# Side-chain swaps in a nanobody against Rhodococcus carboxymuconolactone decarboxylase

The surface covered by this nanobody ran from a loop near the N-terminus of Rhodococcus carboxymuconolactone decarboxylase, along helices bearing small nonpolar side chains and an aspartate, to a patch rich in arginine.

Target sequence: MLRLDLPDTDNLAAAAGALSPRIWDDLVAFNGAARTHARLSGREFEAARYRIALINDCNLCQSRRGAPGEEEGGAGIPESFYEAVTTWREDQSPFSERESLAIEFAERFALDHIALHDDEVFWDRLHASFSDPELVDLGLVIAGFIGGGRFHRVFGTDSVCMVDLSARNA

Starting nanobody: QVQLQESGGGLVQPGGSLRLSCAASGSSLSDYLPGWYRQPPGKQREWVATILDNGTAFYADSVKGRFAISRDNAKNTVYLQMNDLKPEDTAVYYCNAKDWWGSSWGQGTQVTVSS

Structure prediction before any mutation:
């Protein structure tokens, strides 16, 4: 249910942004900086992003693709990857250690951050796989996706037709 | 990736009118949120107007009632009609197209309002 008085448009997210253009401009600039500069592989970035999209129950966020490097002639991340992120708790075998840690960190950051802070064993695993600059990148990216995606779900601006992206990977 | 090219700027007297055009190439404007920004001399770039895919328009308070943004999706072009121009409207005007991952900008077109 939409919680703003917005015009009848196919792009409710853009309509909401037009109500606060200065803050919205900085939000999309942050998204671009995260995609461009985060010291994460495309799979690590998208694993964290998509796990957050599922947690936020944001249809718009779940429909997005655009992994780092995707536009520069590299093959896109296949849809089977996104399916695997959905079932990550049941089967972690499709993922590297860094990818699996990115998903777990994202999920616990979103759902259980107080206990996450105190989990010494998990922090040991994180530091074994990521440098401090990489962990800061990952944390900032996750925080941005939690806030941005949750905004859309809370205001009801996440309503879109799900895009079939399988053709990009065939 | 969309490329944007503005045209239509120039010198005009106070009270006059200008129409700016922004032609997009490389991608469809329908995939973006197009708008106009301006940078007055010695000041930061500021938002002017935004138009949705259905033609709904939003304006900065300083230009409401004087400026009109429009789009022609078939020509992949967005326009800014500027009426009742004032010296304070003097600026470089930039076309912008934004999506979730950031903005694309044109090179800008100079509008000068002076007697």

All structures were computed, and every effect described reflects a model's rating of the predicted interface rather than a measurement. Residues are numbered sequentially along each chain, without an antibody numbering scheme. Each step began from the best design so far, called the parent sequence.

## 1. W101A

Trp101 in the binder's CDR3 lay against target Asn31, Arg35, Phe45 and Arg49. Swapping it for alanine was predicted to impair binding severely. No reliable pose emerged, probably because a methyl group could not replace a broad indole ring among aromatic and arginine side chains.

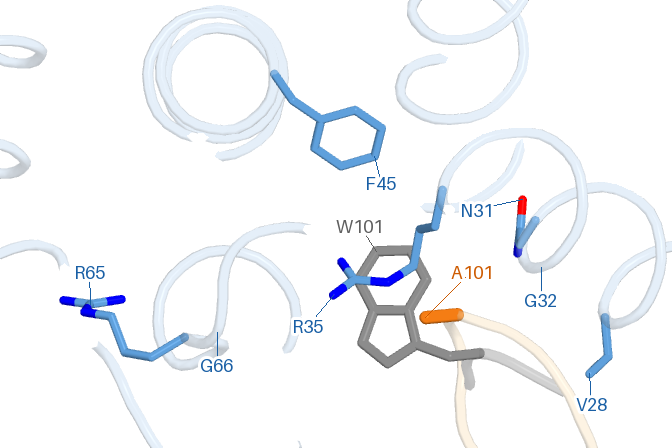
W101A near target Asn31, Arg35 and Phe45, with the old side chain gray, the new one orange and target residues blue. Only one of the repeated predictions is pictured each time, with dashes for its possible hydrogen bonds; the text follows the consensus of the predictions, so the two can differ.

## 2. F58L

In CDR2, binder Phe58 rested on Ala18 of a target helix. The leucine variant underperformed in silico. It could not be placed with confidence; a flat ring may have covered the small alanine better than a branched chain did.

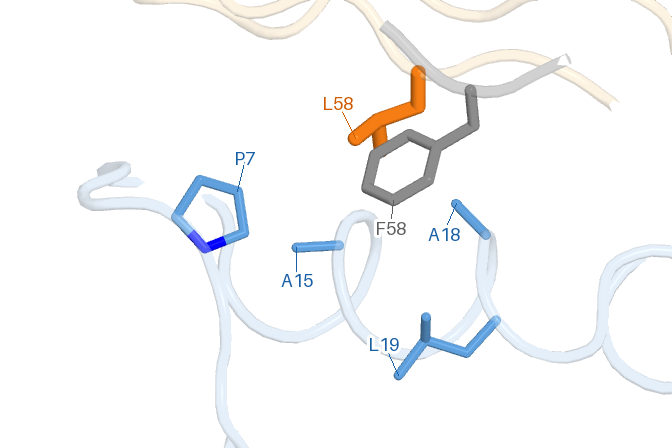
F58L beside target Pro7, Ala15, Ala18 and Leu19.

## 3. D53R and G102F

Binder Asp53 in CDR2 hydrogen-bonded to target Thr9 and sat near the like charge of Asp10, while Gly102 in CDR3 only grazed target Val28. With both swaps, predicted affinity was lower. The binding geometry was uncertain, and neither of the larger side chains could be blamed individually.

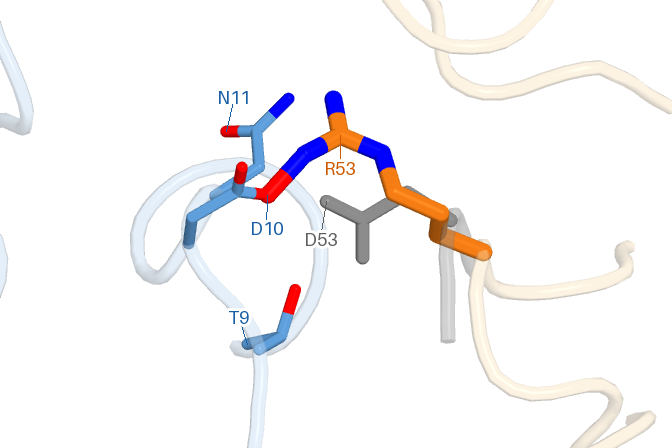
D53R beside target Thr9, Asp10 and Asn11.

## 4. K98I

Lys98 in the binder's CDR3 formed a salt bridge with target Asp25 and leaned on Val28. Isoleucine was predicted to be neutral and was not kept. It lost the salt bridge but still touched Val28, while binder Trp100 and Trp101 reached target Phe145 and Gly66, respectively, and binder Gly102 made a backbone hydrogen bond with Val28. These contacts may have offset the lost charge pair.

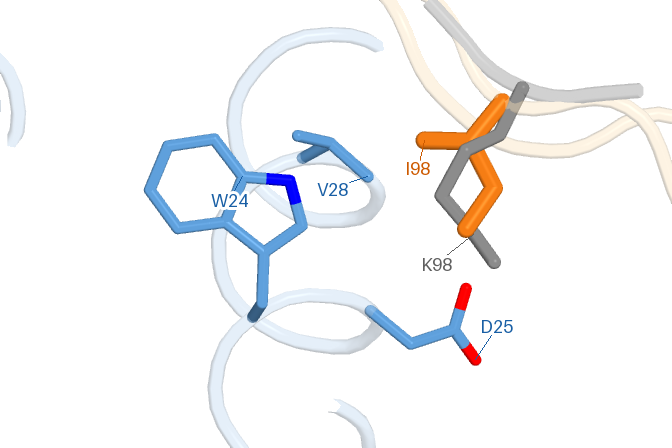
K98I next to target Trp24, Asp25 and Val28.

## 5. W101T

Threonine replaced binder Trp101, which had contacted target Asn31, Arg35, Phe45 and Arg49. This variant was predicted to bind far more weakly. As with alanine, no dependable pose was found, suggesting that a small polar side chain also left too much of the patch uncovered.

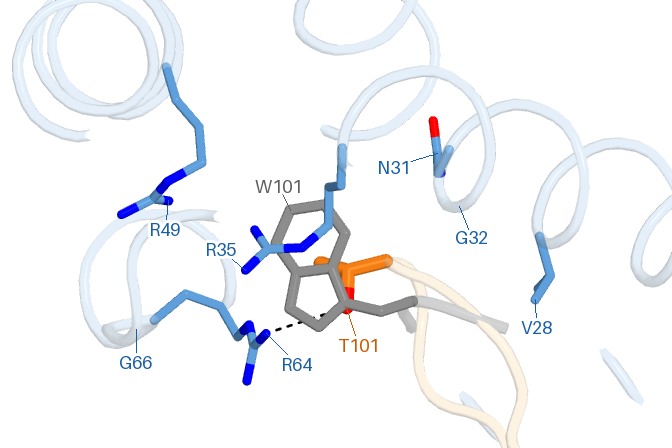
W101T among target Asn31, Arg35, Arg49 and Arg64.

## 6. F58V

Binder Phe58, the ring over target Ala18, became valine. The swap was predicted to be deleterious. The complex was not modelled confidently, and valine plausibly lacked the reach to cover the helix.

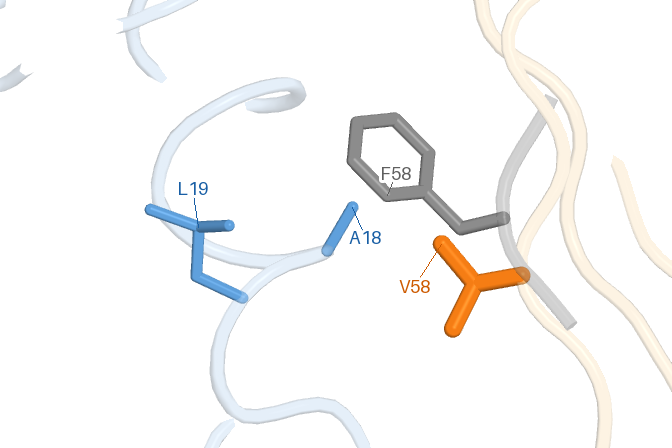
F58V near target Ala18 and Leu19.

## 7. L33D

Leu33 in the binder's CDR1 touched target Ala14. Aspartate was predicted to improve binding, and L33D entered the parent sequence. Asp33 kept that contact and added a hydrogen bond to target Asn11, whose amide likely suited a carboxylate partner. Elsewhere, binder Asn54, Phe58 and Lys98 gained contacts with target Thr9, Pro7 and Trp24, respectively. Binder Asp53 lost its bond to Thr9 but also its closeness to target Asp10, perhaps easing repulsion.

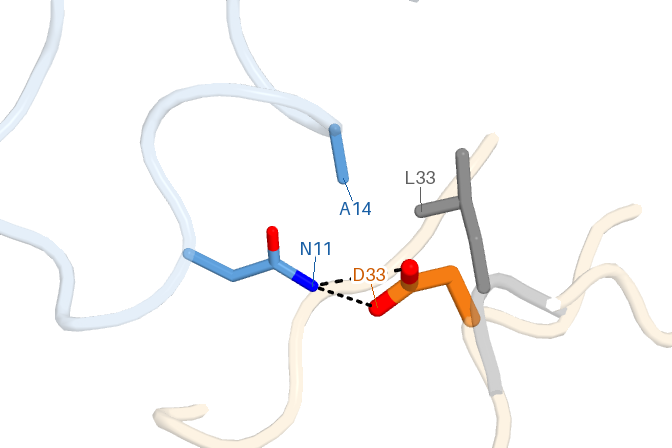
L33D beside target Asn11 and Ala14.

## 8. F58H

Binder Phe58 now lay across target Pro7, Ala15 and Ala18. With histidine there, predicted affinity was much lower. No trustworthy pose remained. A ring alone was apparently insufficient, with the polar imidazole a poor match for this nonpolar patch.

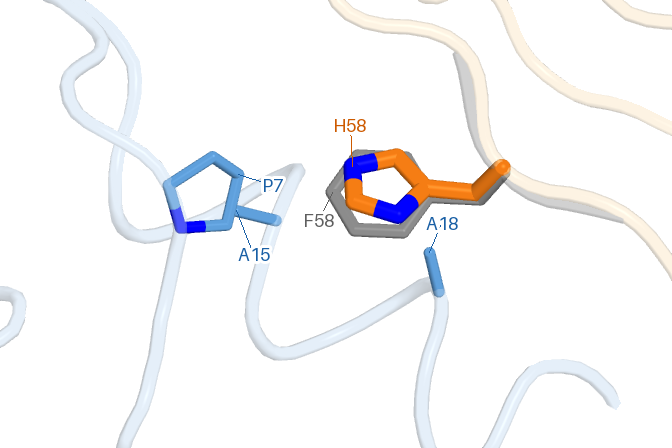
F58H, laid onto the parent sequence's pose, near target Pro7, Ala15 and Ala18.

## 9. W100F

Trp100 in the binder's CDR3 touched target Leu60, Cys61, Arg64 and Phe145, and its backbone hydrogen-bonded to Asn31. Phenylalanine left predicted affinity about the same, so the parent sequence stood. Phe100 retained the backbone bond and nestled against Asn31, Arg64 and Phe145, although binder Asn54 lost contact with target Thr9. The smaller aromatic ring seemed sufficient.

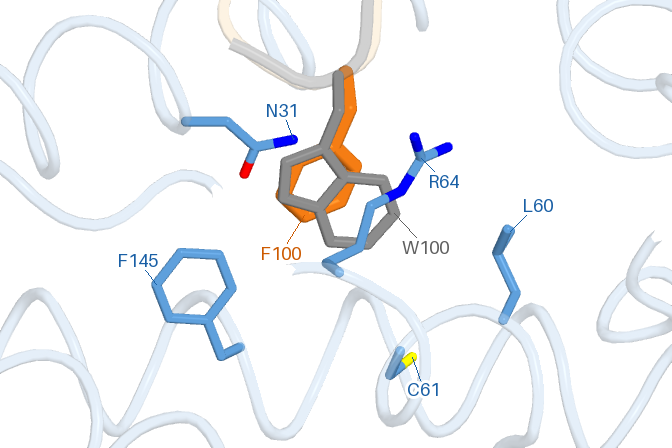
W100F among target Asn31, Leu60, Cys61, Arg64 and Phe145.

## 10. K98A

Binder Lys98 paired with target Asp25 and lay along Trp24 and Val28. The alanine variant underperformed by a wide margin in silico. Its placement was unresolved. Since isoleucine had been tolerated on the earlier parent sequence, lost bulk was a likelier cause than lost charge alone.

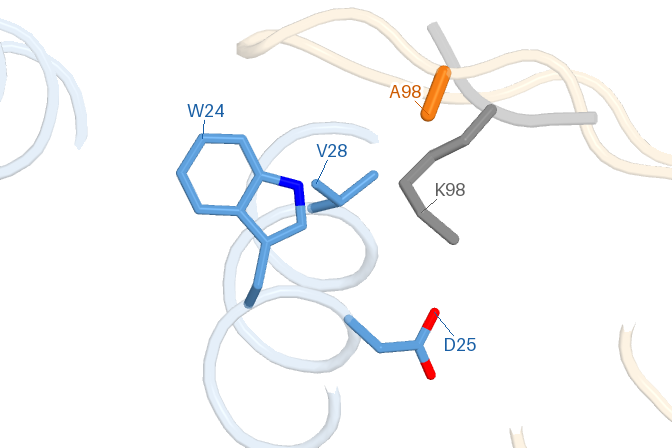
K98A next to target Trp24, Asp25 and Val28.

## 11. W101Q

Binder Trp101 now contacted target Asn31, Arg35, Phe45, Arg49, Gly66 and Phe145, and hydrogen-bonded to the Arg65 backbone. Glutamine was predicted to be strongly deleterious. It yielded no convincing pose despite being able to donate hydrogen bonds, which again pointed to a need for the large aromatic surface.

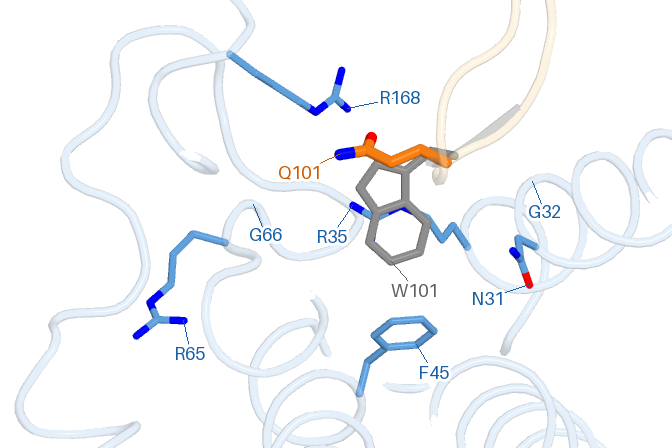
W101Q among target Asn31, Arg35, Phe45 and Arg65.

## 12. N54D

Asn54 in the binder's CDR2 hydrogen-bonded to the backbone of target Asp8 and touched Thr9. The aspartate variant was predicted to bind more tightly and became the parent sequence. Asp54 stayed against Thr9 and now hydrogen-bonded to it and to the target's Asp10 backbone, so this loop may have preferred a strong acceptor. Meanwhile, binder Asp33 lost contact with target Ala14, as did binder Leu52 with Ala14 and Ala15.

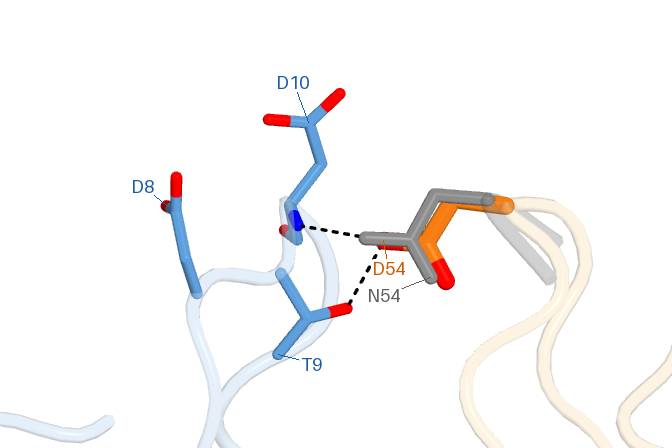
N54D beside target Asp8, Thr9 and Asp10.

## 13. D33F

Binder Asp33 hydrogen-bonded to target Asn11. Swapping in phenylalanine was predicted to impair binding greatly. The bond vanished, binder Phe33 and Leu52 settled on target Ala14, and binder Trp100 lost target Leu60. Like the original leucine, phenylalanine offered Asn11 no polar partner, and its bulk may have added to the cost.

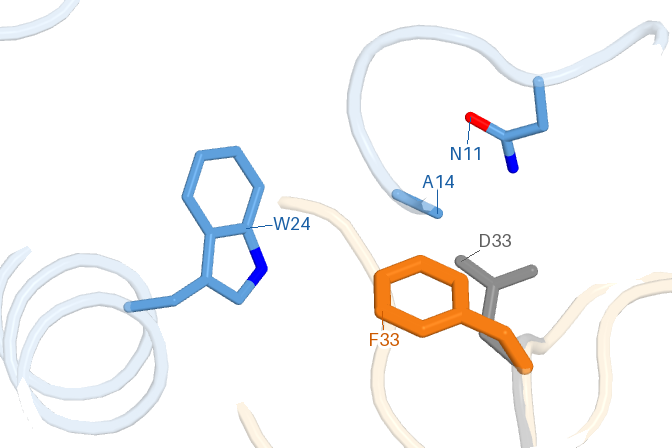
D33F near target Asn11, Ala14 and Trp24.

## 14. D54A and F58L

Binder Asp54 bonded to target Thr9 and the Asp10 backbone, while binder Phe58 covered target Pro7, Ala15 and Ala18. Together the swaps were predicted to be neutral, and neither was kept. Ala54 made no lasting contact and Leu58 reached only Ala18. However, binder Trp47 gained Ala18 and binder Thr56 hydrogen-bonded to the target's Asp8 backbone. These may have compensated, though the contacts did not clearly explain why leucine was tolerated here and not in step 2.

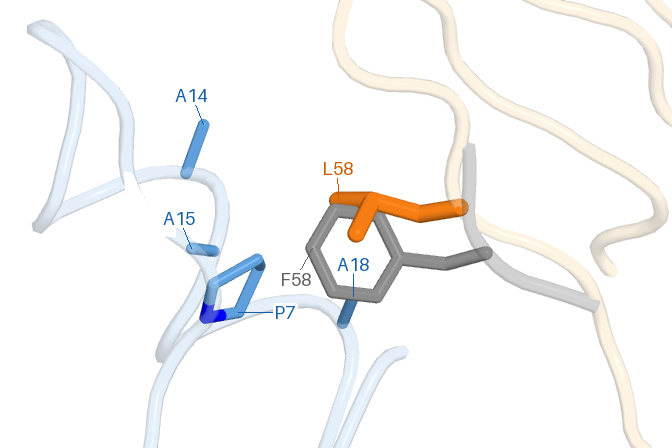
F58L near target Pro7, Ala14, Ala15 and Ala18.

## 15. D99Y and W100F

In the binder's CDR3, Asp99 merely brushed target Val28, while Trp100 touched target Leu60, Arg64 and His152 and bonded through its backbone to Asn31. The double swap outperformed the parent sequence in silico and was carried forward. Tyr99 lay on target Ala67 and hydrogen-bonded to Glu70; Phe100 kept the backbone bond and contacted target Asn31, Arg64 and Phe145. Binder Trp101 traded target Gly66 for Arg49. The earlier neutrality of W100F suggested that tyrosine's reach to the loop helped, but D99Y was never tried alone.

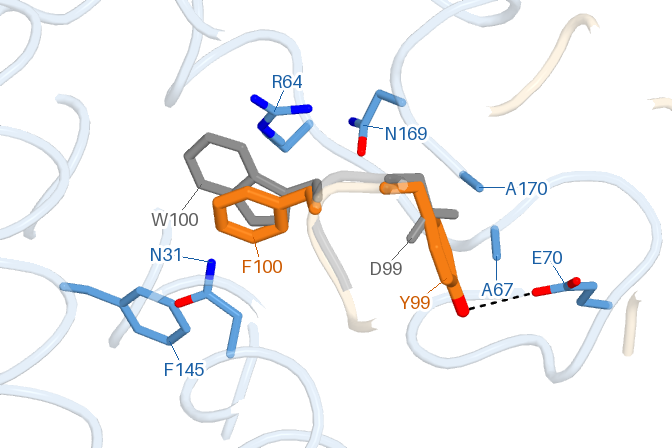
D99Y and W100F among target Asn31, Arg64, Ala67, Glu70 and Phe145.

## 16. S30R and F58V

Ser30 in the binder's CDR1 had no stable partner, whereas binder Phe58 spanned target Pro7, Ala15 and Ala18. Predicted affinity was far lower after the two swaps. Arg30 found no stable partner either, and Val58 touched only Ala18, now shared with binder Trp47. Reduced coverage by valine was a plausible cause, consistent with step 6, although arginine's share could not be separated.

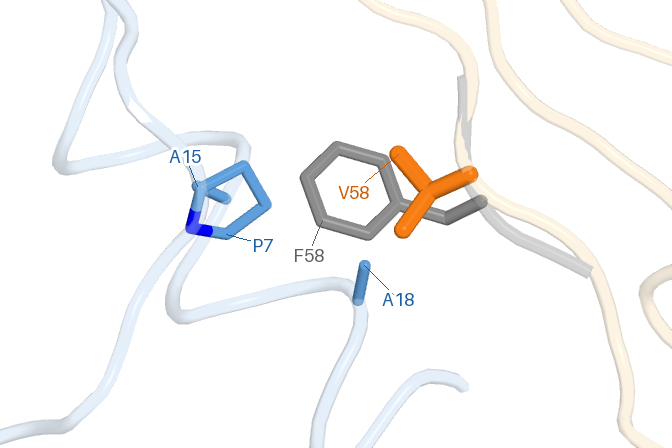
F58V near target Pro7, Ala15 and Ala18.

## The resulting design and what the predictions favored

The best design carried L33D, N54D, D99Y and W100F. It was predicted to bind much more tightly than the starting nanobody, with moderate confidence in the modelled interface.

Final sequence: QVQLQESGGGLVQPGGSLRLSCAASGSSLSDYDPGWYRQPPGKQREWVATILDDGTAFYADSVKGRFAISRDNAKNTVYLQMNDLKPEDTAVYYCNAKYFWGSSWGQGTQVTVSS

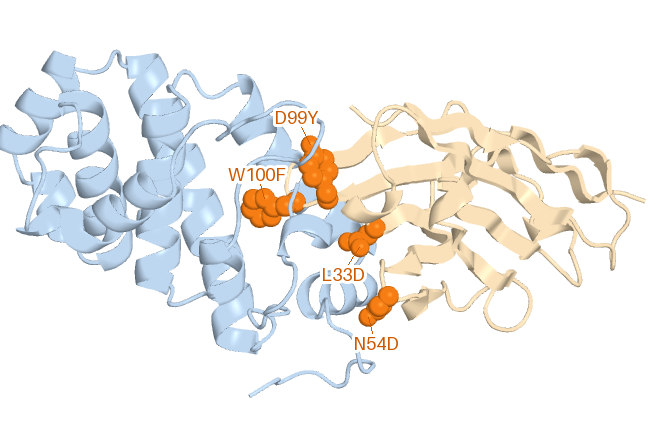
The final complex, with the target pale blue, the binder pale orange and side chains that differ from the start as orange spheres.

The predictions favored an aromatic CDR3 on the binder: tryptophan at 101 against target Arg35, Phe45 and Arg49, either tryptophan or phenylalanine at 100, and probably tyrosine at 99 toward target Ala67 and Glu70. Binder position 98 appeared to need enough bulk to reach target Val28, with the salt bridge optional. Phenylalanine at 58 was the most dependable cover for target Pro7, Ala15 and Ala18. The binder's framework residues Tyr37 and Trp47 met target Asp25 and Pro21 but were never varied.

Near the target's N-terminal loop, the predictions favored aspartate at binder positions 33 and 54, although the bond from Asp33 to target Asn11 was not evident in the final model. They argued against small or polar replacements at 101, alanine at 98, phenylalanine at 33, and histidine, valine or, less consistently, leucine at 58.